How do you fit a small helical protein against a surface where exposed tyrosines and leucines sit right beside acidic side chains? Nonpolar groups gain from being covered, while carboxylates resist losing their water unless they are offered a polar partner. That was the problem posed by a patch of strands and loops on our target, the cyanophage baseplate Pam3 plug gp18 domain-containing protein.

The target sequence was: MSYYEIPLTTTPFDQKTFKLTLDGERNINILLKLRYYDLYELWVADVCDNSTGEELITGMPLVPGIDLLGQYAYLNIGSAQIVAVGPTAQEQPDNETLGSAWVLLWGDGS

The starting design, a minibinder of 66 residues, was: DPERRQEEMEKILEGLEQQAAFRGLPETERLAARLRAIVEGEYSEAARKEFKRLQRAFLRVIRANR

Computed backbone of the complex, before any changes:
Amino acid sequence: MSYYEIPLTTTPFDQKTFKLTLDGERNINILLKLRYYDLYELWVADVCDNSTGEELITGMPLVPGIDLLGQYAYLNIGSAQIVAVGPTAQEQPDNETLGSAWVLLWGDGS
Amino acid sequence: DPERRQEEMEKILEGLEQQAAFRGLPETERLAARLRAIVEGEYSEAARKEFKRLQRAFLRVIRANR
């Protein structure tokens, strides 16, 4: 079981592509579309298959401390969590801290 | 753009409801109903502020019961 930190930024570009090998043998190719709804102070993601362009998950709020992909186990794209890189008073990432004080981990599930 | 704002609220609420249903969190039902009523009503600054307050409360319940 392994987790990979997906490097994120809060720049005006809200897309990130990455590839992972899950369970030591299954390759996934992800396009992650990130959007900050400033009126609600909330990061939301769409998860797409980067090979086909198919949107697999839409409107996924980046909720810390849970497996973001738990209900999507049927997609076989692993597990993901948003975690704080240390002590913080923030309950969740904002538009300045995603990718720094708060990081996205993606990897094998159990 | 009221149509875009309604789409944003709808997307956020759908994501919250999916997380609550997956975790079996019946205590979020009242919050979801209030949020749905806002989504289905007219947009206003008061509605936006109330939506933000309630979606934050919803997220806290999800995190407390992970």
């Amino acid at each position: 079981m392994s987790y990979y930190e997906i490097p994120l930024t809060t720049t005006p570009f809200d897309q990130k592509t990455f590839k992972l090998t899950l369970d030591g043998e299954r390759n996934i190719n992800i396009l992650l579309k990130l959007r900050y709804y400033d009126l609600y102070e909330l990061w939301v993601a769409d998860v797409c298959d980067n090979s086909t362009g198919e949107e697999l998950i839409t409107g996924m709020p980046l909720v810390p401390g849970i497996d973001l992909l738990g209900q999507y186990a049927y997609l076989n794209i692993g597990s993901a969590q948003i975690v704080a890189v240390g002590p913080t008073a923030q309950e969740q990432p904002d538009n300045e801290t995603l990718g720094s004080a708060w990081v996205l981990l993606w990897g094998d599930g159990s | 753009d009221p149509e875009r704002r309604q789409e944003e609220m709808e997307k956020i609420l759908e994501g919250l409801e999916q997380q609550a249903a997956f975790r079996g969190l019946p205590e979020t039902e009242r919050l979801a109903a209030r949020l749905r009523a806002i989504v289905e009503g007219e947009y206003s600054e008061a509605a936006r502020k109330e939506f933000k307050r309630l979606q934050r409360a919803f997220l806290r319940v999800i995190r407390a019961n992970r």

Every structure and every change in binding that I describe was predicted by computer, and none was measured.

The binder presented its first and third helices to the site. From the first, Ile12 lay against the target's Tyr37, Tyr40 and Leu42. From the third, Lys52 and Arg56 paired with the target's Glu41, and Arg60 and Arg63 with its Glu91. All mutations were in the binder, and each variant was compared with its parent, meaning the best design up to that point.

We begin in the third helix with Gln55Phe, which the calculation neither favored nor disfavored. The glutamine had hydrogen-bonded to the backbone of the target's Tyr40, whereas the phenylalanine rested on the target's Leu42 and Pro61. A polar contact was traded for nonpolar ones, apparently at about equal value, and the parent was kept.

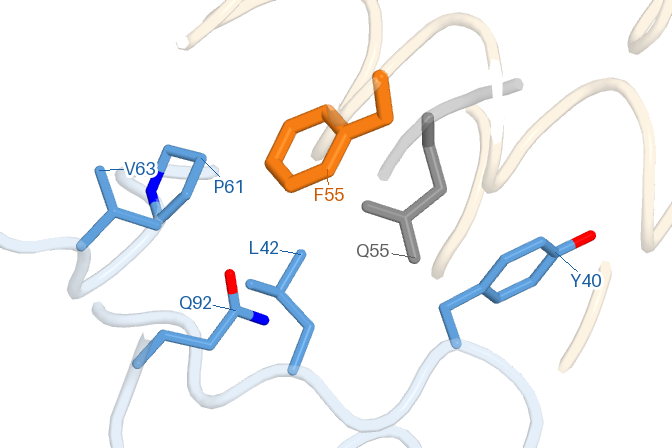
Gln55Phe is shown with the old side chain in gray, the new one in orange, and the target's Tyr40, Leu42, Pro61, Val63 and Gln92 in blue. In every panel, a dashed line is a polar contact in that particular model; a bond that most other predictions lack is treated as absent in the text.

Phe22Leu, in the first helix, was strongly favored by the calculation. The phenylalanine had lain against Gly70 and Gln71 in a target loop, and the leucine settled against Gln71 and Tyr72 instead. Nearby, the binder's Gln19 picked up a contact with the target's Pro61 and a hydrogen bond to its Tyr72. The smaller nonpolar side chain may have let this stretch of helix seat more snugly. This variant became the parent.

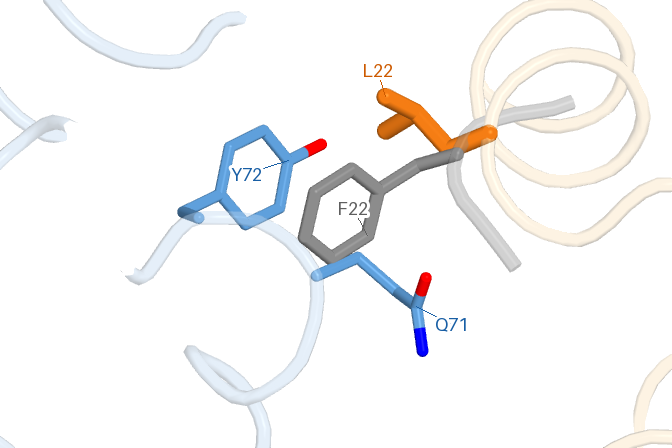
Phe22Leu is shown beside the target's Gln71 and Tyr72, with the old binder superimposed on the new pose.

Arg23Asn in the first helix came together with Arg48Met in the third, and the calculation heavily disfavored the pair. Arg23 had leaned on the target's Gln71, which the shorter asparagine hardly reached. Arg48 had touched the target's Leu39 and Tyr40 and hydrogen-bonded to the Leu39 backbone. Methionine, whose side chain has no donor, kept only the nonpolar contact with Leu39. Either loss could have been responsible, and neither mutation was retained.

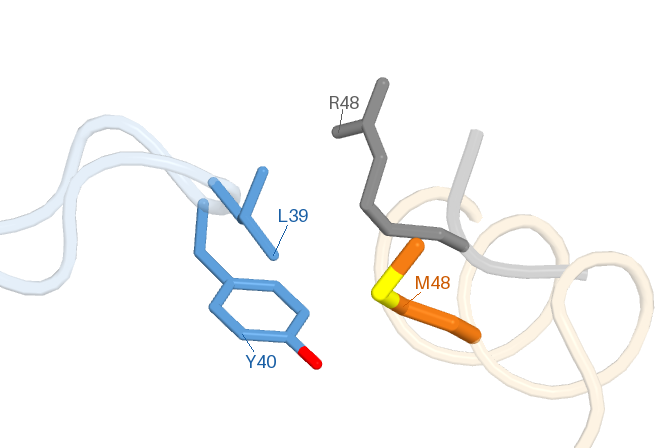
Arg48Met is shown with the target's Leu39 and Tyr40.

Phe51Gln, in the third helix, was disfavored by a wide margin. In the parent, the phenylalanine sat against the target's Tyr40, a loop residue that several binder side chains gathered around. With glutamine, the binder could not be placed reliably, so I have no new contacts to describe. A flexible amide was probably a poor substitute for a ring meeting another ring.

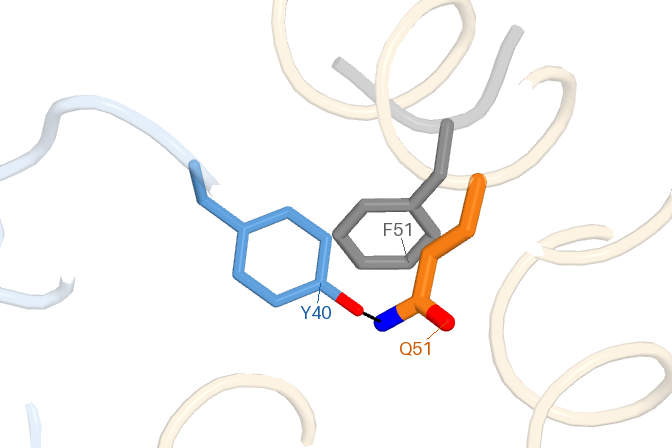
Phe51Gln is shown with the target's Tyr40.

At the same position, the calculation strongly disfavored Phe51Ile too. Isoleucine kept the position nonpolar, yet the binder again had no dependable placement. This suggested that the target's Tyr40 called for more than a greasy neighbor, perhaps for the reach and flat face of phenylalanine.

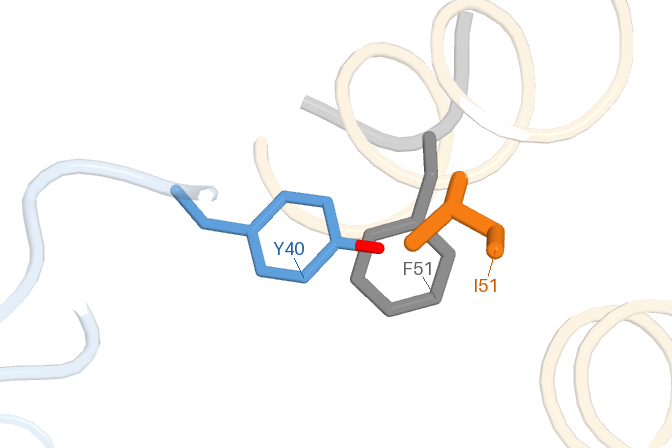
Phe51Ile is shown with the target's Tyr40.

Glu8Tyr and Leu22Tyr, both in the first helix, were sharply disfavored as a pair. Glu8 had rested on the target's Tyr37, and Leu22 on its Gln71 and Tyr72, but the variant's arrangement was too uncertain to read. Restoring a ring at position 22 may have undone the fit of leucine, although the bulkier residue at position 8 could also have been to blame.

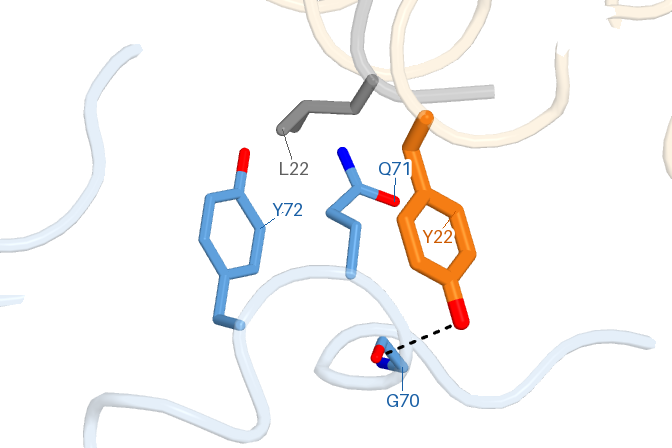
Leu22Tyr is shown with the target's Gly70, Gln71 and Tyr72.

Then came Arg48Tyr, which the calculation strongly disfavored. No trustworthy model of the complex emerged. Arginine had offered a flexible stem to the target's Leu39 and Tyr40, along with a hydrogen bond to the Leu39 backbone, and a rigid tyrosine presumably could not do both jobs. Because this mutation stood alone, it showed that position 48 was sensitive in itself.

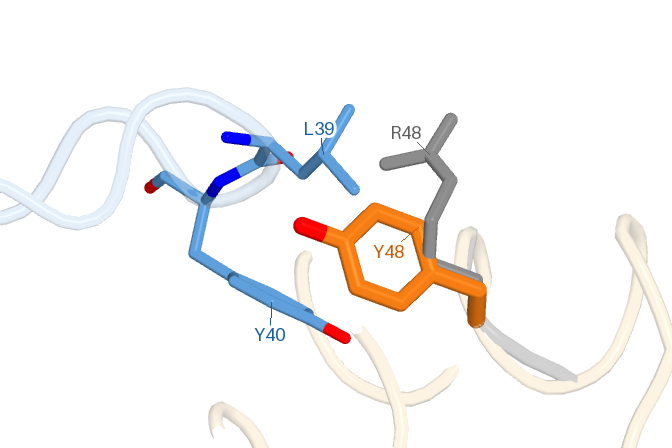
Arg48Tyr is shown near the target's Leu39 and Tyr40, with the variant superimposed on the parent's pose.

Phe51Val was also heavily disfavored, and it left the binder's placement unresolved. Valine is short, and its branching close to the backbone suits a helix poorly. With glutamine, isoleucine and valine all faring badly, the simplest inference was that position 51 needed its large ring against the target's Tyr40. The parent still carried Phe22Leu alone.

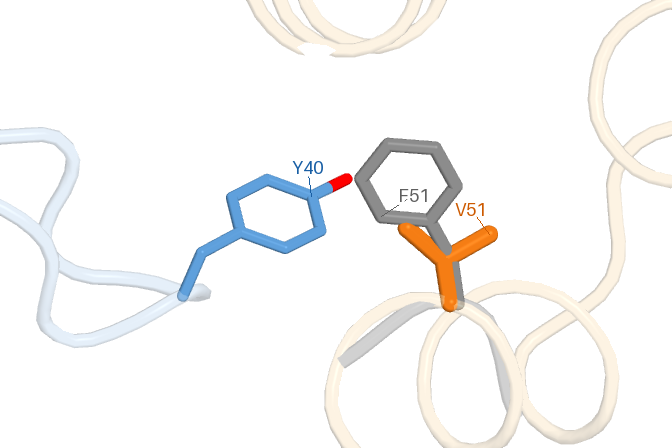
Phe51Val is shown near the target's Tyr40, with the variant superimposed on the parent's pose.

Near the start of the first helix, Arg5Gly was favored by the calculation. The arginine had lain against the target's Leu39, while the glycine used its own backbone to hydrogen-bond to the target's Tyr40. Its neighbors joined in: the binder's Arg4 formed a salt bridge with the target's Asp38 and took up contact with Leu39, and the binder's Glu8 gained a hydrogen bond to the Leu39 backbone. Glycine usually costs a helix some stability, but removing a long side chain may have let this end approach the target loop more closely. The variant became the new parent.

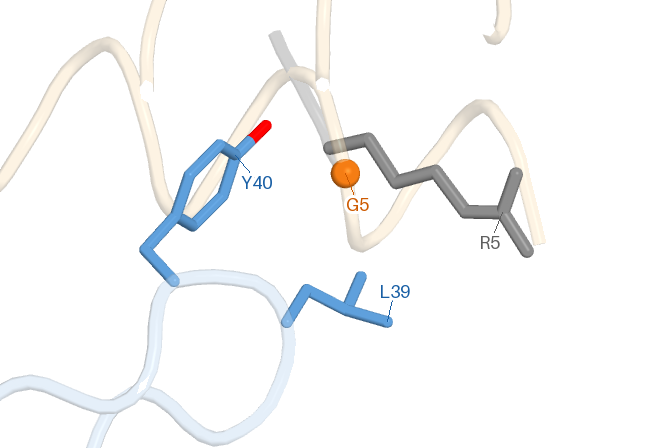
Arg5Gly is shown with the target's Leu39 and Tyr40.

The calculation strongly disfavored the combination of Arg4Asn in the first helix and Arg60Glu in the third. Asn4 gave up the arginine's contacts with the target's Asp38 and Leu39 and only grazed its Tyr37. Glu60 lost the salt bridge to the target's Glu91 and found no lasting partner. The whole binder shifted, and its Gly5 hydrogen bond disappeared. Withdrawing positive charge from two acidic spots was a plausible cause, though the two effects could not be separated.

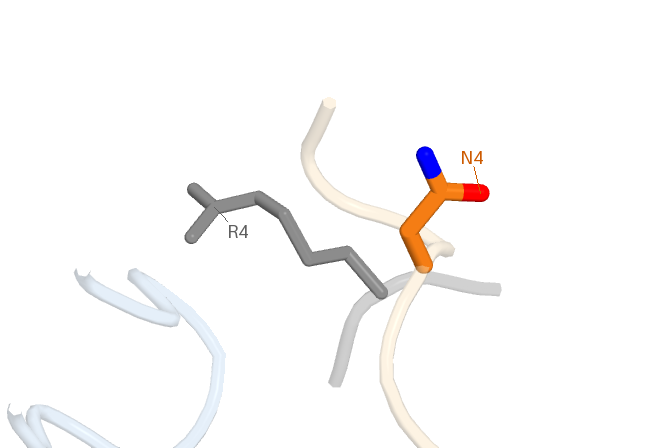
Arg4Asn is shown with the old binder superimposed on the new pose and no target residue near enough to draw.

Leu22Lys was disfavored by a large margin. Leucine had nestled against the target's Gln71 and Tyr72, whereas the lysine variant could not be positioned with any certainty. Lysine's charged tip is costly to remove from water, and those two residues offered no opposite charge. A compact nonpolar side chain seemed the best match here.

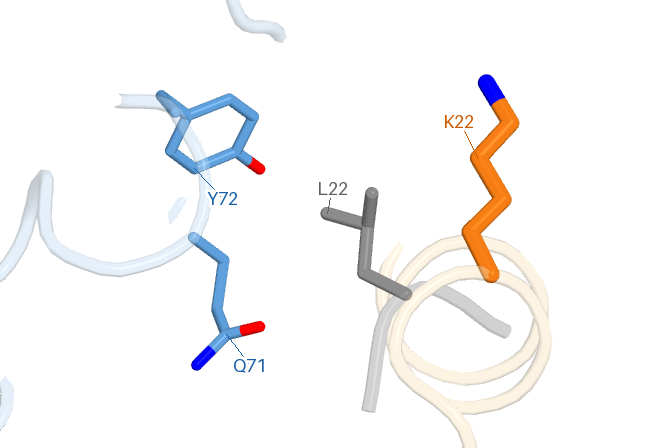
Leu22Lys is shown near the target's Gln71 and Tyr72, with the variant superimposed on the parent's pose.

One turn back along that helix, the calculation sharply disfavored Gln19Ile. Glutamine had both touched the target's Pro61 and hydrogen-bonded to its Tyr72. Isoleucine kept Pro61 and reached the target's Ile66, but could not make the hydrogen bond. Farther away, the binder's Arg4 and Gly5 lost their holds on the target's Asp38, Leu39 and Tyr40. The amide may therefore have helped to align the entire helix, and it stayed.

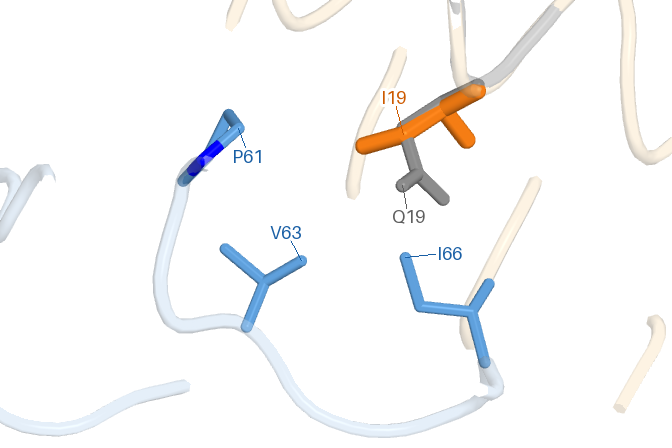
Gln19Ile is shown with the target's Pro61, Val63 and Ile66, the old binder superimposed on the new pose.

Glu8Gln in the first helix, together with Arg66Ser at the binder's tail, was favored by the calculation. Glu8 had rested on the target's Tyr37, Leu39 and Tyr40, with its negative charge close to the target's Asp38. Glutamine preserved that packing and the hydrogen bond to the Leu39 backbone, and it added hydrogen bonds to both the side chain and backbone of Asp38. Ser66 touched the target's Ile66, as the arginine had. Turning a repulsion into hydrogen bonding was the likelier explanation, but neither mutation was tested alone. Both passed into the new parent.

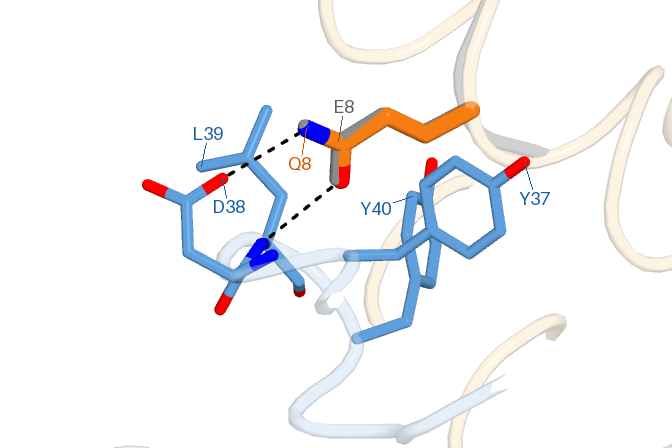
Glu8Gln is shown with the target's Tyr37, Asp38, Leu39 and Tyr40.

Leu16Met in the first helix, together with Arg63Met in the third, was strongly disfavored. Position 16 only brushed the target, at Pro61 before and Leu42 afterward. Arg63 had stretched across the target's Val63 and Ile66 and formed a salt bridge with its Glu91, whereas Met63 touched just Val63 and Pro64. Loss of the charge pair was a reasonable suspect, although an effect of Met16 on the binder's own fold could not be excluded.

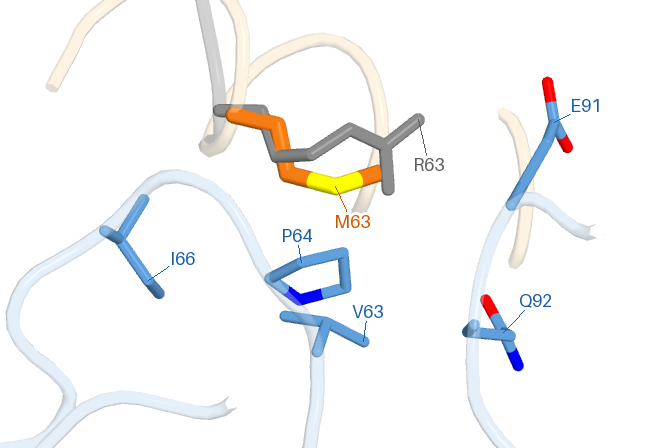
Arg63Met is shown with the target's Val63, Pro64, Ile66, Glu91 and Gln92.

The calculation was essentially indifferent to Gly15Thr, in the middle of the first helix. Glycine had scarcely met the target's Gly59, and threonine made fuller contact with both Gly59 and Pro61. Meanwhile, the binder's Gln18 lost its hydrogen bond to the target's Thr58. Gain and loss may have canceled, and the parent kept its glycine.

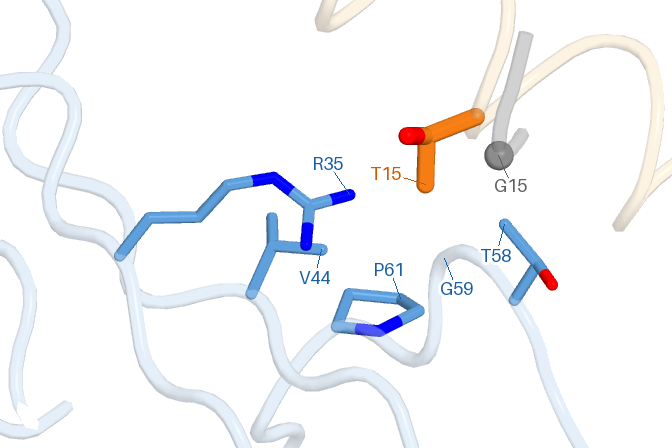
Gly15Thr is shown with the target's Arg35, Val44, Thr58, Gly59 and Pro61.

Lys11Ser, in the same helix, came out about level with the parent and was not carried forward. Both side chains touched the target's Tyr37, which suggested that lysine's length and charge mattered little there.

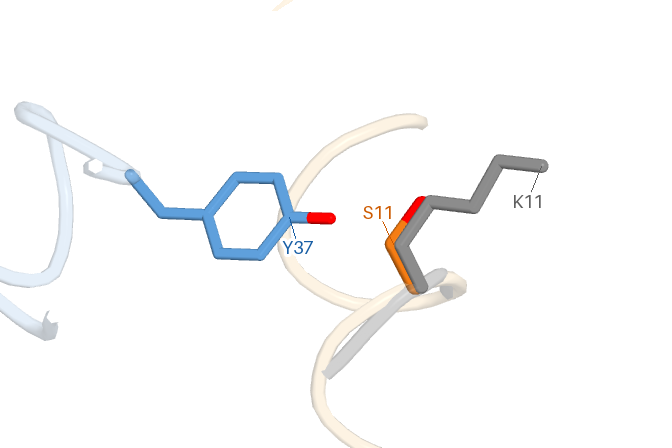
Lys11Ser is shown with the target's Tyr37.

The best design overall thus carried Arg5Gly, Glu8Gln, Phe22Leu and Arg66Ser. The calculation strongly favored it over the starting design, and its interface was predicted with confidence.

Its sequence was: DPERGQEQMEKILEGLEQQAALRGLPETERLAARLRAIVEGEYSEAARKEFKRLQRAFLRVIRANS

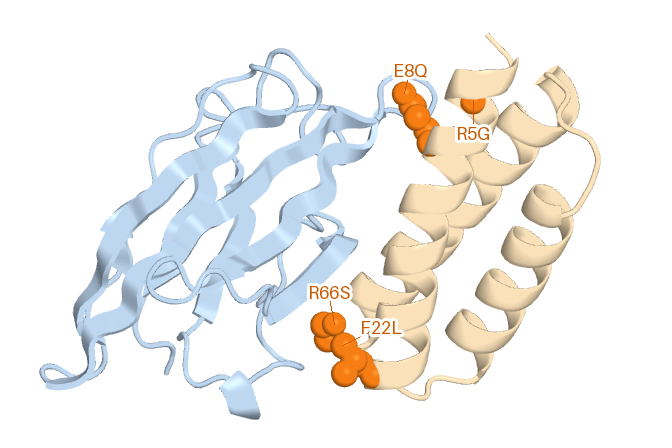
The whole final complex is shown with the target in pale blue, the binder in pale orange, and the side chains that differ from the start as orange spheres.

So what did this target want from a binder? Around the target's Tyr40, the predictions favored a nonpolar cradle built from the binder's Phe51, Met9 and Ile12, although the latter two were never varied. Along the adjoining target loop, they favored polar partners: arginine at binder positions 4 and 48, glycine at 5 and, on the evidence of a paired mutation, a neutral amide at 8. Beside the target's Tyr72, they favored a compact leucine at binder position 22 and a hydrogen-bonding glutamine at 19. Opposite the target's Glu41 and Glu91, the best design kept the basic side chains Lys52, Arg56, Arg60 and Arg63. Binder positions 11, 15 and 55 each tolerated the one substitution tried.

The predictions argued against replacing the ring at 51 with a smaller side chain, putting a ring or a positive charge at 22, placing tyrosine at 48, or trading the amide at 19 for pure hydrocarbon. They also cautioned against removing the arginines that faced the target's acids, though those were changed only alongside other mutations. On this mixed surface, added nonpolar contact alone brought no predicted gain in binding, and the favored designs covered the nonpolar residues while giving the nearby acids and backbone groups a partner.